Changing a minibinder against a pre-mRNA splicing factor

The target is a pre-mRNA splicing factor: MSRHHPDLVMCRKQSGIAIGRLCDKCDGKCPVCDSYVRPTTLVRICDECSFGNYQNKCVVCGGEGISDAFYCFECTRLEKDRDGCPKIINLGSSRTDLFYQKKTNRTF

The starting minibinder, our first template: PSYEEILANTKEPLRYLLRKIRETRSRKQKRRNIRDAIYAYETLIEVYAEIGRDEEVAEIEREREEVIRRNAEYLPEPQ

The predicted pose of the binder on its target:
Amino acid sequence: MSRHHPDLVMCRKQSGIAIGRLCDKCDGKCPVCDSYVRPTTLVRICDECSFGNYQNKCVVCGGEGISDAFYCFECTRLEKDRDGCPKIINLGSSRTDLFYQKKTNRTF
Amino acid sequence: PSYEEILANTKEPLRYLLRKIRETRSRKQKRRNIRDAIYAYETLIEVYAEIGRDEEVAEIEREREEVIRRNAEYLPEPQ
């Protein structure tokens, strides 16, 4: 939970075959712990997160996807790659408030 | 999960990335795929080394070097 604001919500629906994407800003991040570690397991997202308005959107921030997402080794060891779709789905309604809270509450 | 499961899970993305390197027309996307494949190889090497599988370490190192050599024109300097 290092960089994710505590109010952000992951989808957690059952993953399908679609591969999660990352934007240029988030490129290289593990979507669970936000660390920039060597990739271990390919991120799979649910069908809903791979279709329509979410197609090719970054699983972390919603920006335009430019690379494939991976879980890091530690998250794979802890089986956090098996907890369902890691796409953050609470991006639009509270992002400004979350950023302001994060800025004033810097302990992560 | 067992180390064998972690290894299998890492080999799947590697196969996917190697296919993407062959198929992708975009130089930027191909470069990212090569970077990620190299990192996936390094993950395999670390896990095999941790469990003492030295023959697999050597094999994976050779595979990584071949991918680097084949795709040298797409790699950032130095090669």

All structures and binding effects here are computed predictions, and none is an experimental measurement.

Q: What happens when the binder has aspartate in place of Glu12 and tyrosine in place of Arg35?

A: The mutant is a poorer predicted binder, so the template stays. Glu12 and Arg35 form salt bridges with the target's Arg44 and Asp27, respectively. Aspartate has a shorter reach and tyrosine has no charge, so both bridges may suffer, but the mutant cannot be placed reliably on the target.

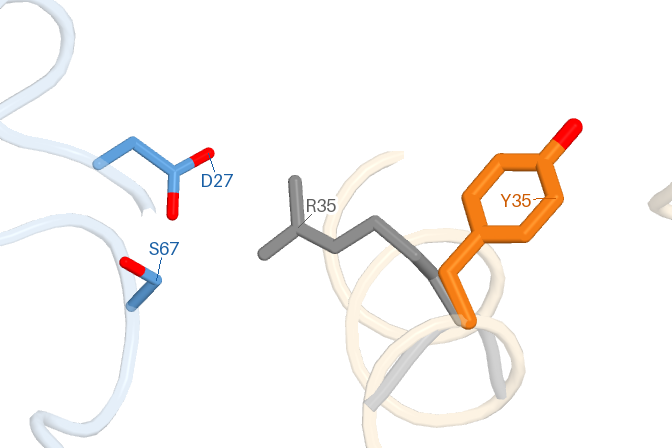
Tyrosine (orange) in place of Arg35 (gray), overlaid on the template's pose, with target Asp27 and Ser67 (blue). Only one of the repeated predictions is pictured each time, with dashes for its possible hydrogen bonds; only those that persist from model to model count as bonds in the text.

Q: What about arginine in place of Glu5 and phenylalanine in place of Val67?

A: The modelled interface improves, and this becomes the template. Glu5, in the first helix, only grazes the target's Arg82. Arginine lies against that residue despite their like charges and forms a salt bridge with target Asp81. Binder position 67 makes no lasting contact either way, so the bridge is the likelier cause, though it is not tested alone.

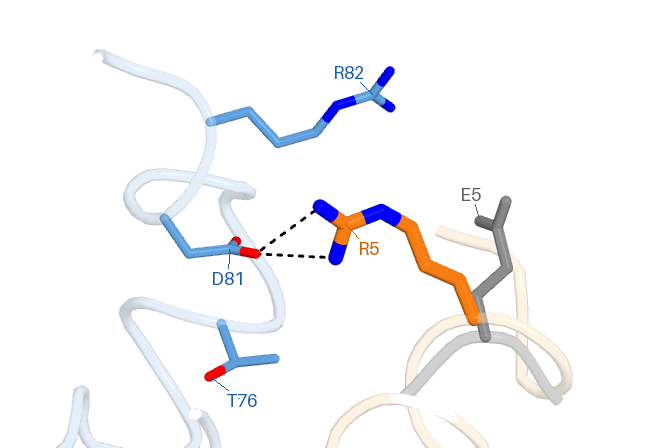
Arginine in place of Glu5, with target Thr76, Asp81 and Arg82.

Q: How does valine in place of Pro13 fare?

A: It is predicted to strengthen binding and is kept. Both side chains rest on the target's Thr41, Leu42 and Phe70, but now binder Asn9 hydrogen-bonds to target Thr41, and binder Thr10 makes a backbone hydrogen bond with target Thr40. Removing proline's rigid ring may let the first helix settle more closely.

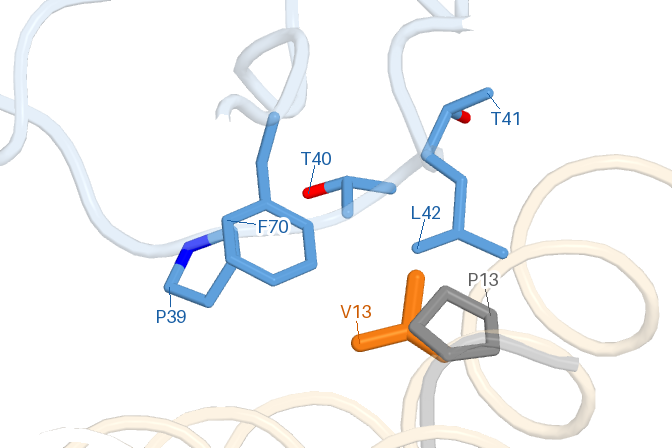
Valine in place of Pro13, with target Pro39, Thr40, Thr41, Leu42 and Phe70.

Q: Suppose we put methionine in place of Glu12 and glutamate in place of Val13?

A: The mutant comes out far behind in the prediction. Methionine gives up the salt bridge to target Arg44 and the contact with target Leu42. Glutamate loses touch with target Phe70 and brings a charge to a largely hydrophobic patch, where shedding water is probably costly. Either change could be responsible.

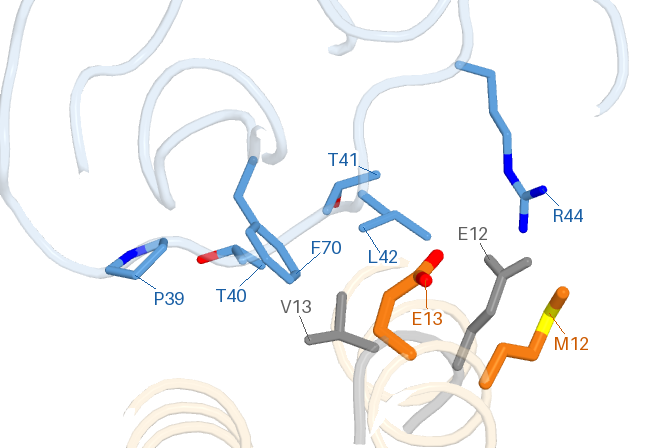
Glutamate in place of Val13 and methionine in place of Glu12, with target Leu42, Arg44 and Phe70.

Q: What follows from tryptophan in place of Thr10, methionine in place of Leu17 and asparagine in place of Asp36?

A: The modelled interface deteriorates sharply, leaving no trustworthy bound arrangement. In the template, these positions meet the target's Thr40, Phe70 and Pro39, respectively. Bulky tryptophan may not fit where the two backbones hydrogen-bond, but this mutant cannot separate the three changes.

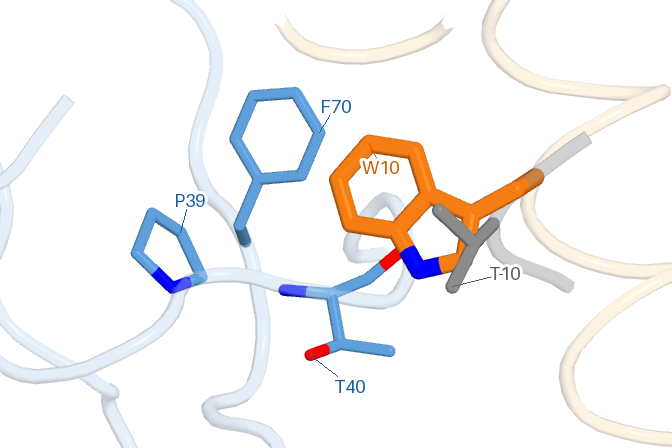
Tryptophan in place of Thr10, with target Pro39, Thr40 and Phe70.

Q: And phenylalanine in place of Tyr16, threonine in place of Ala40 and valine in place of Thr43?

A: This is a better predicted binder, and all three changes carry forward. The ring at 16 loses its hydrogen bond to target Asp68 but stays against the target's Ile19, Leu42 and Asp68 and adds Phe70. In the second helix, the new threonine brushes target Pro39, while valine settles against target Arg38. Closer nonpolar packing may explain the gain, with no single change proven responsible.

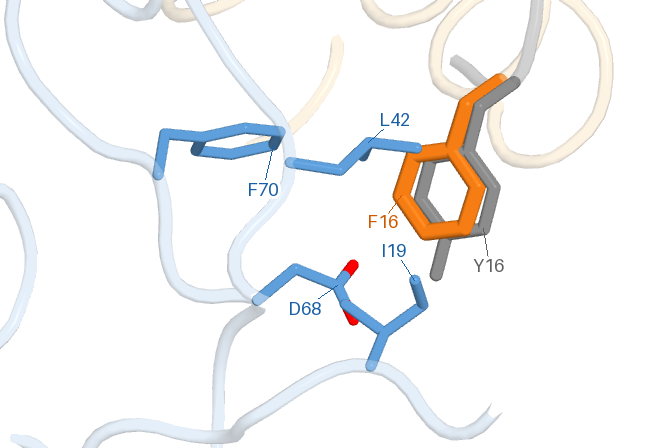
Phenylalanine in place of Tyr16, with target Ile19, Leu42, Asp68 and Phe70.

Q: What do glycine in place of the binder's Thr40 and tryptophan in place of Glu42 do?

A: Together they are predicted to weaken binding. Tryptophan lies against target Arg38 but cannot replace glutamate's salt bridge to it. Glycine, like threonine, only skims target Pro39, though its flexibility may loosen the second helix.

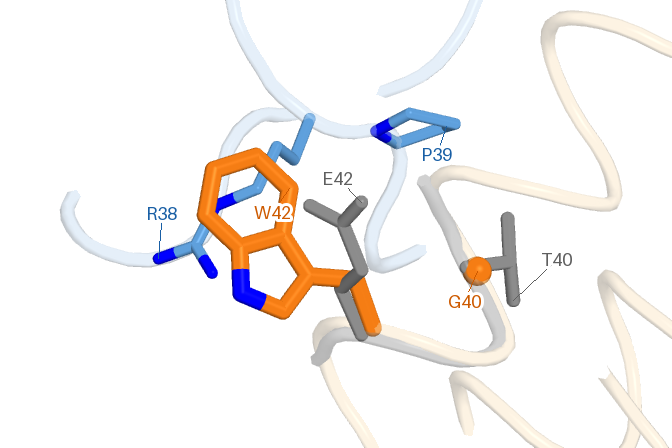
Tryptophan in place of Glu42 and glycine in place of binder Thr40, with target Arg38 and Pro39.

Q: What should we expect from glutamate in place of Arg5 and histidine in place of Ile6?

A: The pair is predicted to be strongly deleterious, and no dependable placement emerges. Arg5 bridges to target Asp81 and touches target Glu79, acids that would probably repel glutamate. Ile6 rests on the target's Phe73 and Arg77, where the more polar histidine may fit less well.

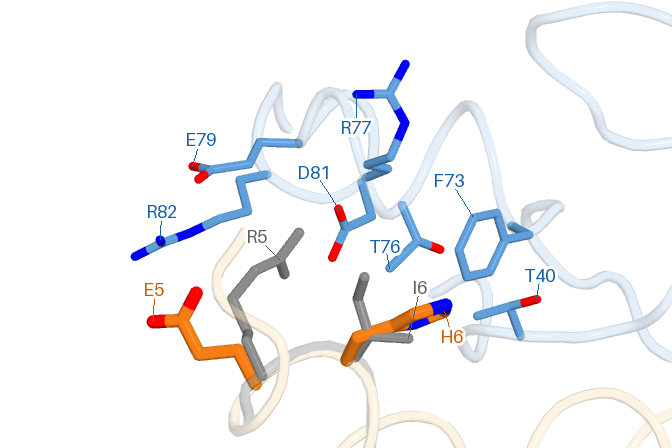
Glutamate in place of Arg5 and histidine in place of Ile6, overlaid on the template's pose, with target Phe73, Arg77, Glu79 and Asp81.

Q: How about leucine in place of Val13 and serine in place of Arg32?

A: The result is a much poorer predicted binder. Leucine trades target Thr41 for target Pro39 and Thr40, while binder Thr10 loses a hydrogen bond and binder Phe16 leaves target Phe70, perhaps displaced by the extra bulk. Short serine also forfeits arginine's packing and hydrogen bond with target Ile66, so both changes are suspect.

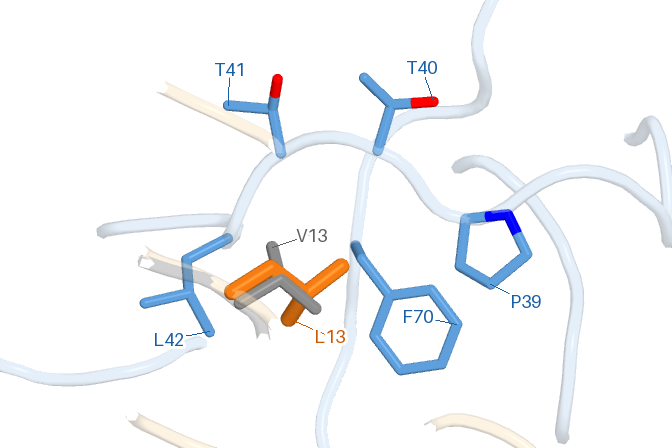
Leucine in place of Val13, with target Pro39, Thr40, Thr41, Leu42 and Phe70.

Q: Where do asparagine in place of Phe16 and lysine in place of Glu42 take us?

A: The modelled interface deteriorates greatly. Asparagine hydrogen-bonds to target Asp68 and still touches target Leu42, but loses the ring's contacts with the target's Ile19 and Phe70. Lysine turns a salt bridge with target Arg38 into a meeting of positive charges. Lost packing and repulsion plausibly both contribute.

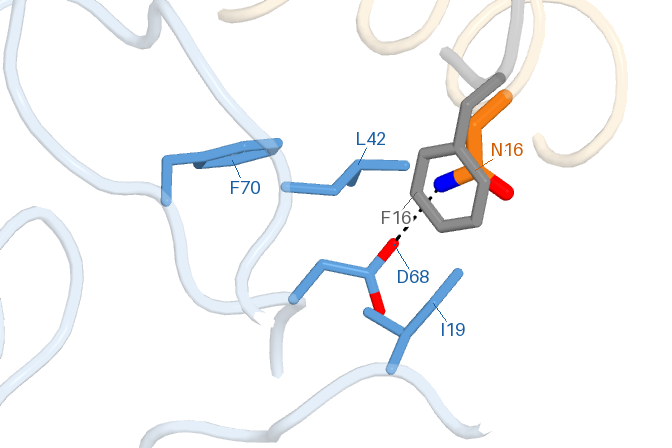
Asparagine in place of Phe16, with target Ile19, Leu42, Asp68 and Phe70.

Q: What comes of asparagine in place of Asp36 and alanine in place of Val57?

A: The mutant comes out ahead in the prediction and becomes the template. Asparagine sits on target Pro39 as aspartate does, and position 57, in the third helix, has no steady contact. Binder Val13 gains the target's Pro39 and Thr40, while binder Arg35 loses its bridge to target Asp27. These contacts do not clearly explain the gain.

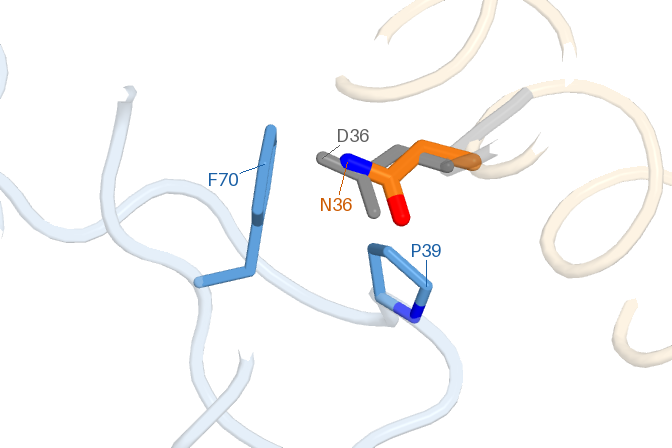
Asparagine in place of Asp36, with target Pro39 and Phe70.

Q: What does tyrosine in place of Phe16 do alone?

A: It is predicted to be neutral, and the template keeps phenylalanine. The hydroxyl restores a hydrogen bond to target Asp68, but the ring loses target Phe70, and binder Lys20 loses its salt bridge to that same aspartate. Gains and losses appear to cancel.

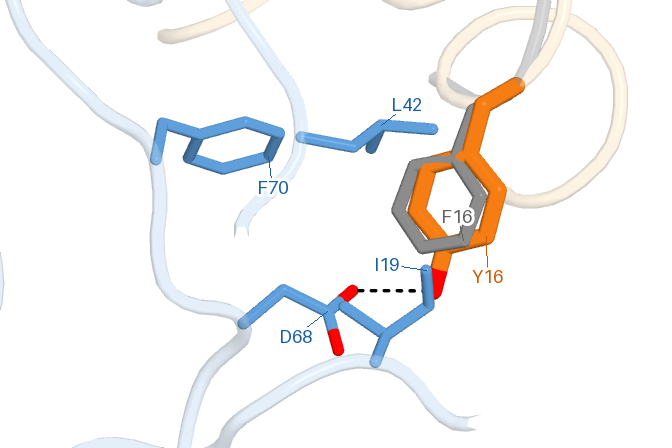
Tyrosine in place of Phe16, with target Ile19, Leu42, Asp68 and Phe70.

Q: And if tyrosine in place of Phe16 comes with methionine in place of Ile6 and isoleucine in place of Val13?

A: This mutant falls far behind in the prediction. Methionine adds the target's Thr40 and Thr76, and isoleucine keeps valine's partners, yet binder Leu17 loses target Phe70 and binder Thr40 loses its hydrogen bond to target Pro39. Since tyrosine alone is neutral, suspicion falls on the other changes or the combination. Extra bulk at 13 may wedge the surfaces apart, as with leucine.

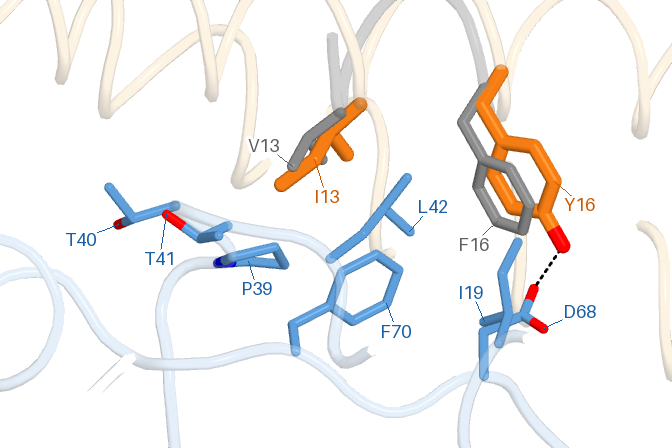
Isoleucine in place of Val13 and tyrosine in place of Phe16, with target Pro39, Leu42, Asp68 and Phe70.

Q: What is the effect of tryptophan in place of Pro1?

A: It is predicted to be deleterious. Either residue, at the tip of the chain, leans on target Arg77. The larger ring finds no new partner, and the contacts leave the decline unexplained.

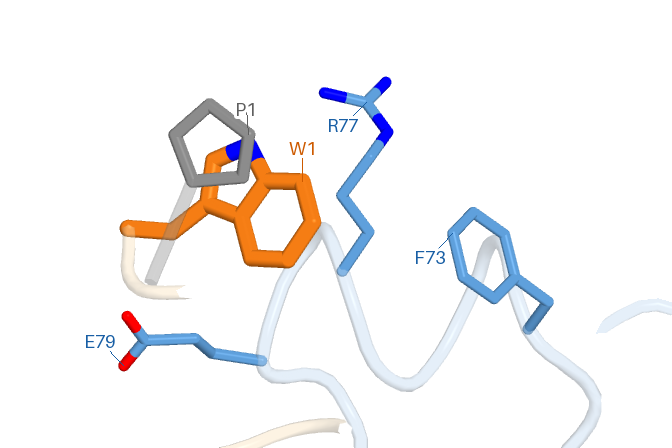
Tryptophan in place of Pro1, with target Phe73, Arg77 and Glu79.

Q: How do glycine in place of Arg5, glutamate in place of Asn9 and serine in place of Asn36 turn out?

A: They are predicted to weaken binding. Glycine drops all of arginine's contacts, including the bridge to target Asp81. Glutamate gains a bridge to target Arg82, but sits near the negative Asp81 and loses the hydrogen bond to target Thr41. Serine scarcely reaches target Pro39. The new bridge apparently cannot repay these losses.

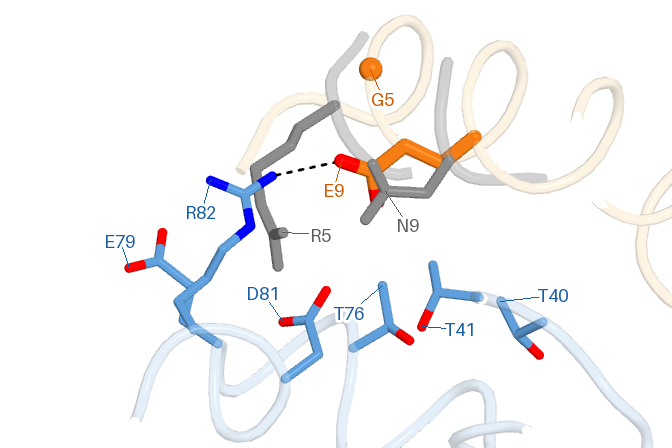
Glutamate in place of Asn9 and glycine in place of Arg5, with target Thr41, Asp81 and Arg82.

Q: What about alanine in place of Arg31, arginine in place of Glu55 and methionine in place of Ile60?

A: The prediction is essentially level, so the template stays. None of these positions in the second and third helices holds a contact with the target before or after, which probably explains the tolerance.

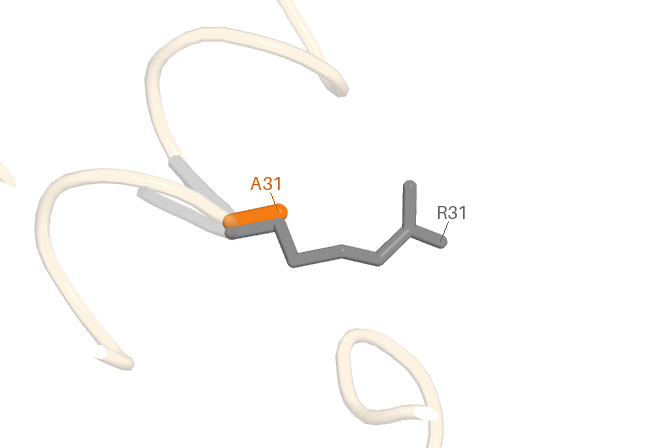
Alanine in place of Arg31, with no target residue near enough to draw.

Q: How does methionine in place of Leu17 fare alone?

A: The modelled interface deteriorates, so leucine stays. Both side chains touch target Phe70, so the contacts alone give no reason. Branched leucine may fit the ring more snugly than flexible methionine.

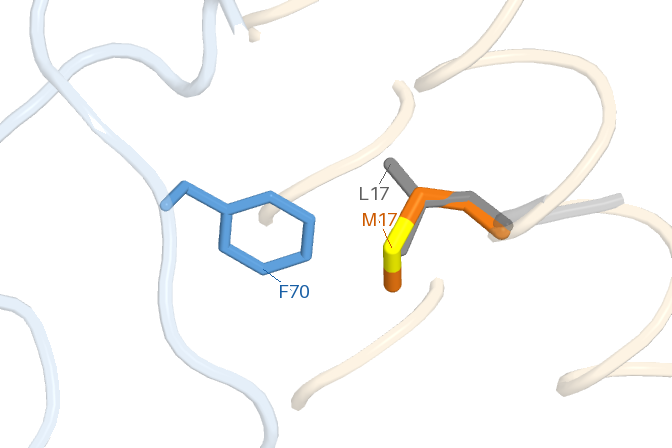
Methionine in place of Leu17, with target Phe70.

The best design overall, a far better predicted binder than the start, carries Arg5, Val13, Phe16, Asn36, Thr40, Val43, Ala57 and Phe67: PSYERILANTKEVLRFLLRKIRETRSRKQKRRNIRNAIYTYEVLIEVYAEIGRDEEAAEIEREREEFIRRNAEYLPEPQ

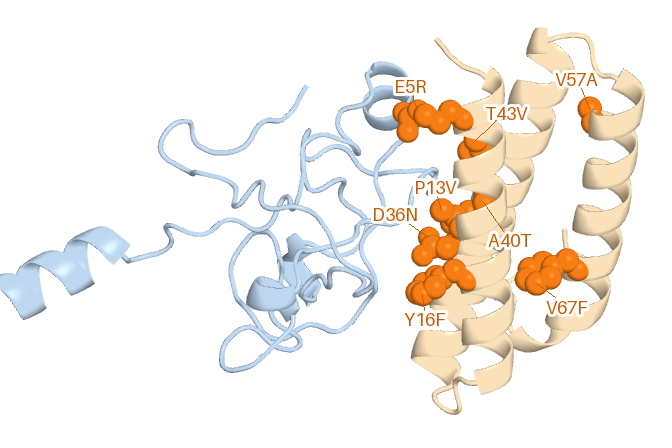
The final complex, with the target pale blue, the binder pale orange and side chains that differ from the start as orange spheres.

The predictions favor a closely fitted hydrophobic face on the binder's first helix: small Val13, an aromatic ring at 16 and Leu17 against the patch formed by the target's Ile19, Leu42 and Phe70, with binder Ile6 on target Phe73. Beside them, binder Asn9 and Thr10 hydrogen-bond to the target's Thr41 and Thr40. Around this core the predictions favor complementary charges: binder Arg5 with target Asp81, binder Glu12 with target Arg44, and binder Glu42 with target Arg38. On the second helix, the uncharged polar Asn36 and Thr40 meet target Pro39.

They disfavor methionine at binder position 17 and tryptophan at 1, and prefer valine to proline at 13. Less certainly, because these changes come in combinations, they also argue against charge or extra bulk at 13, a large residue at 10, losing the ring at 16, and removing or reversing the charges that form those salt bridges.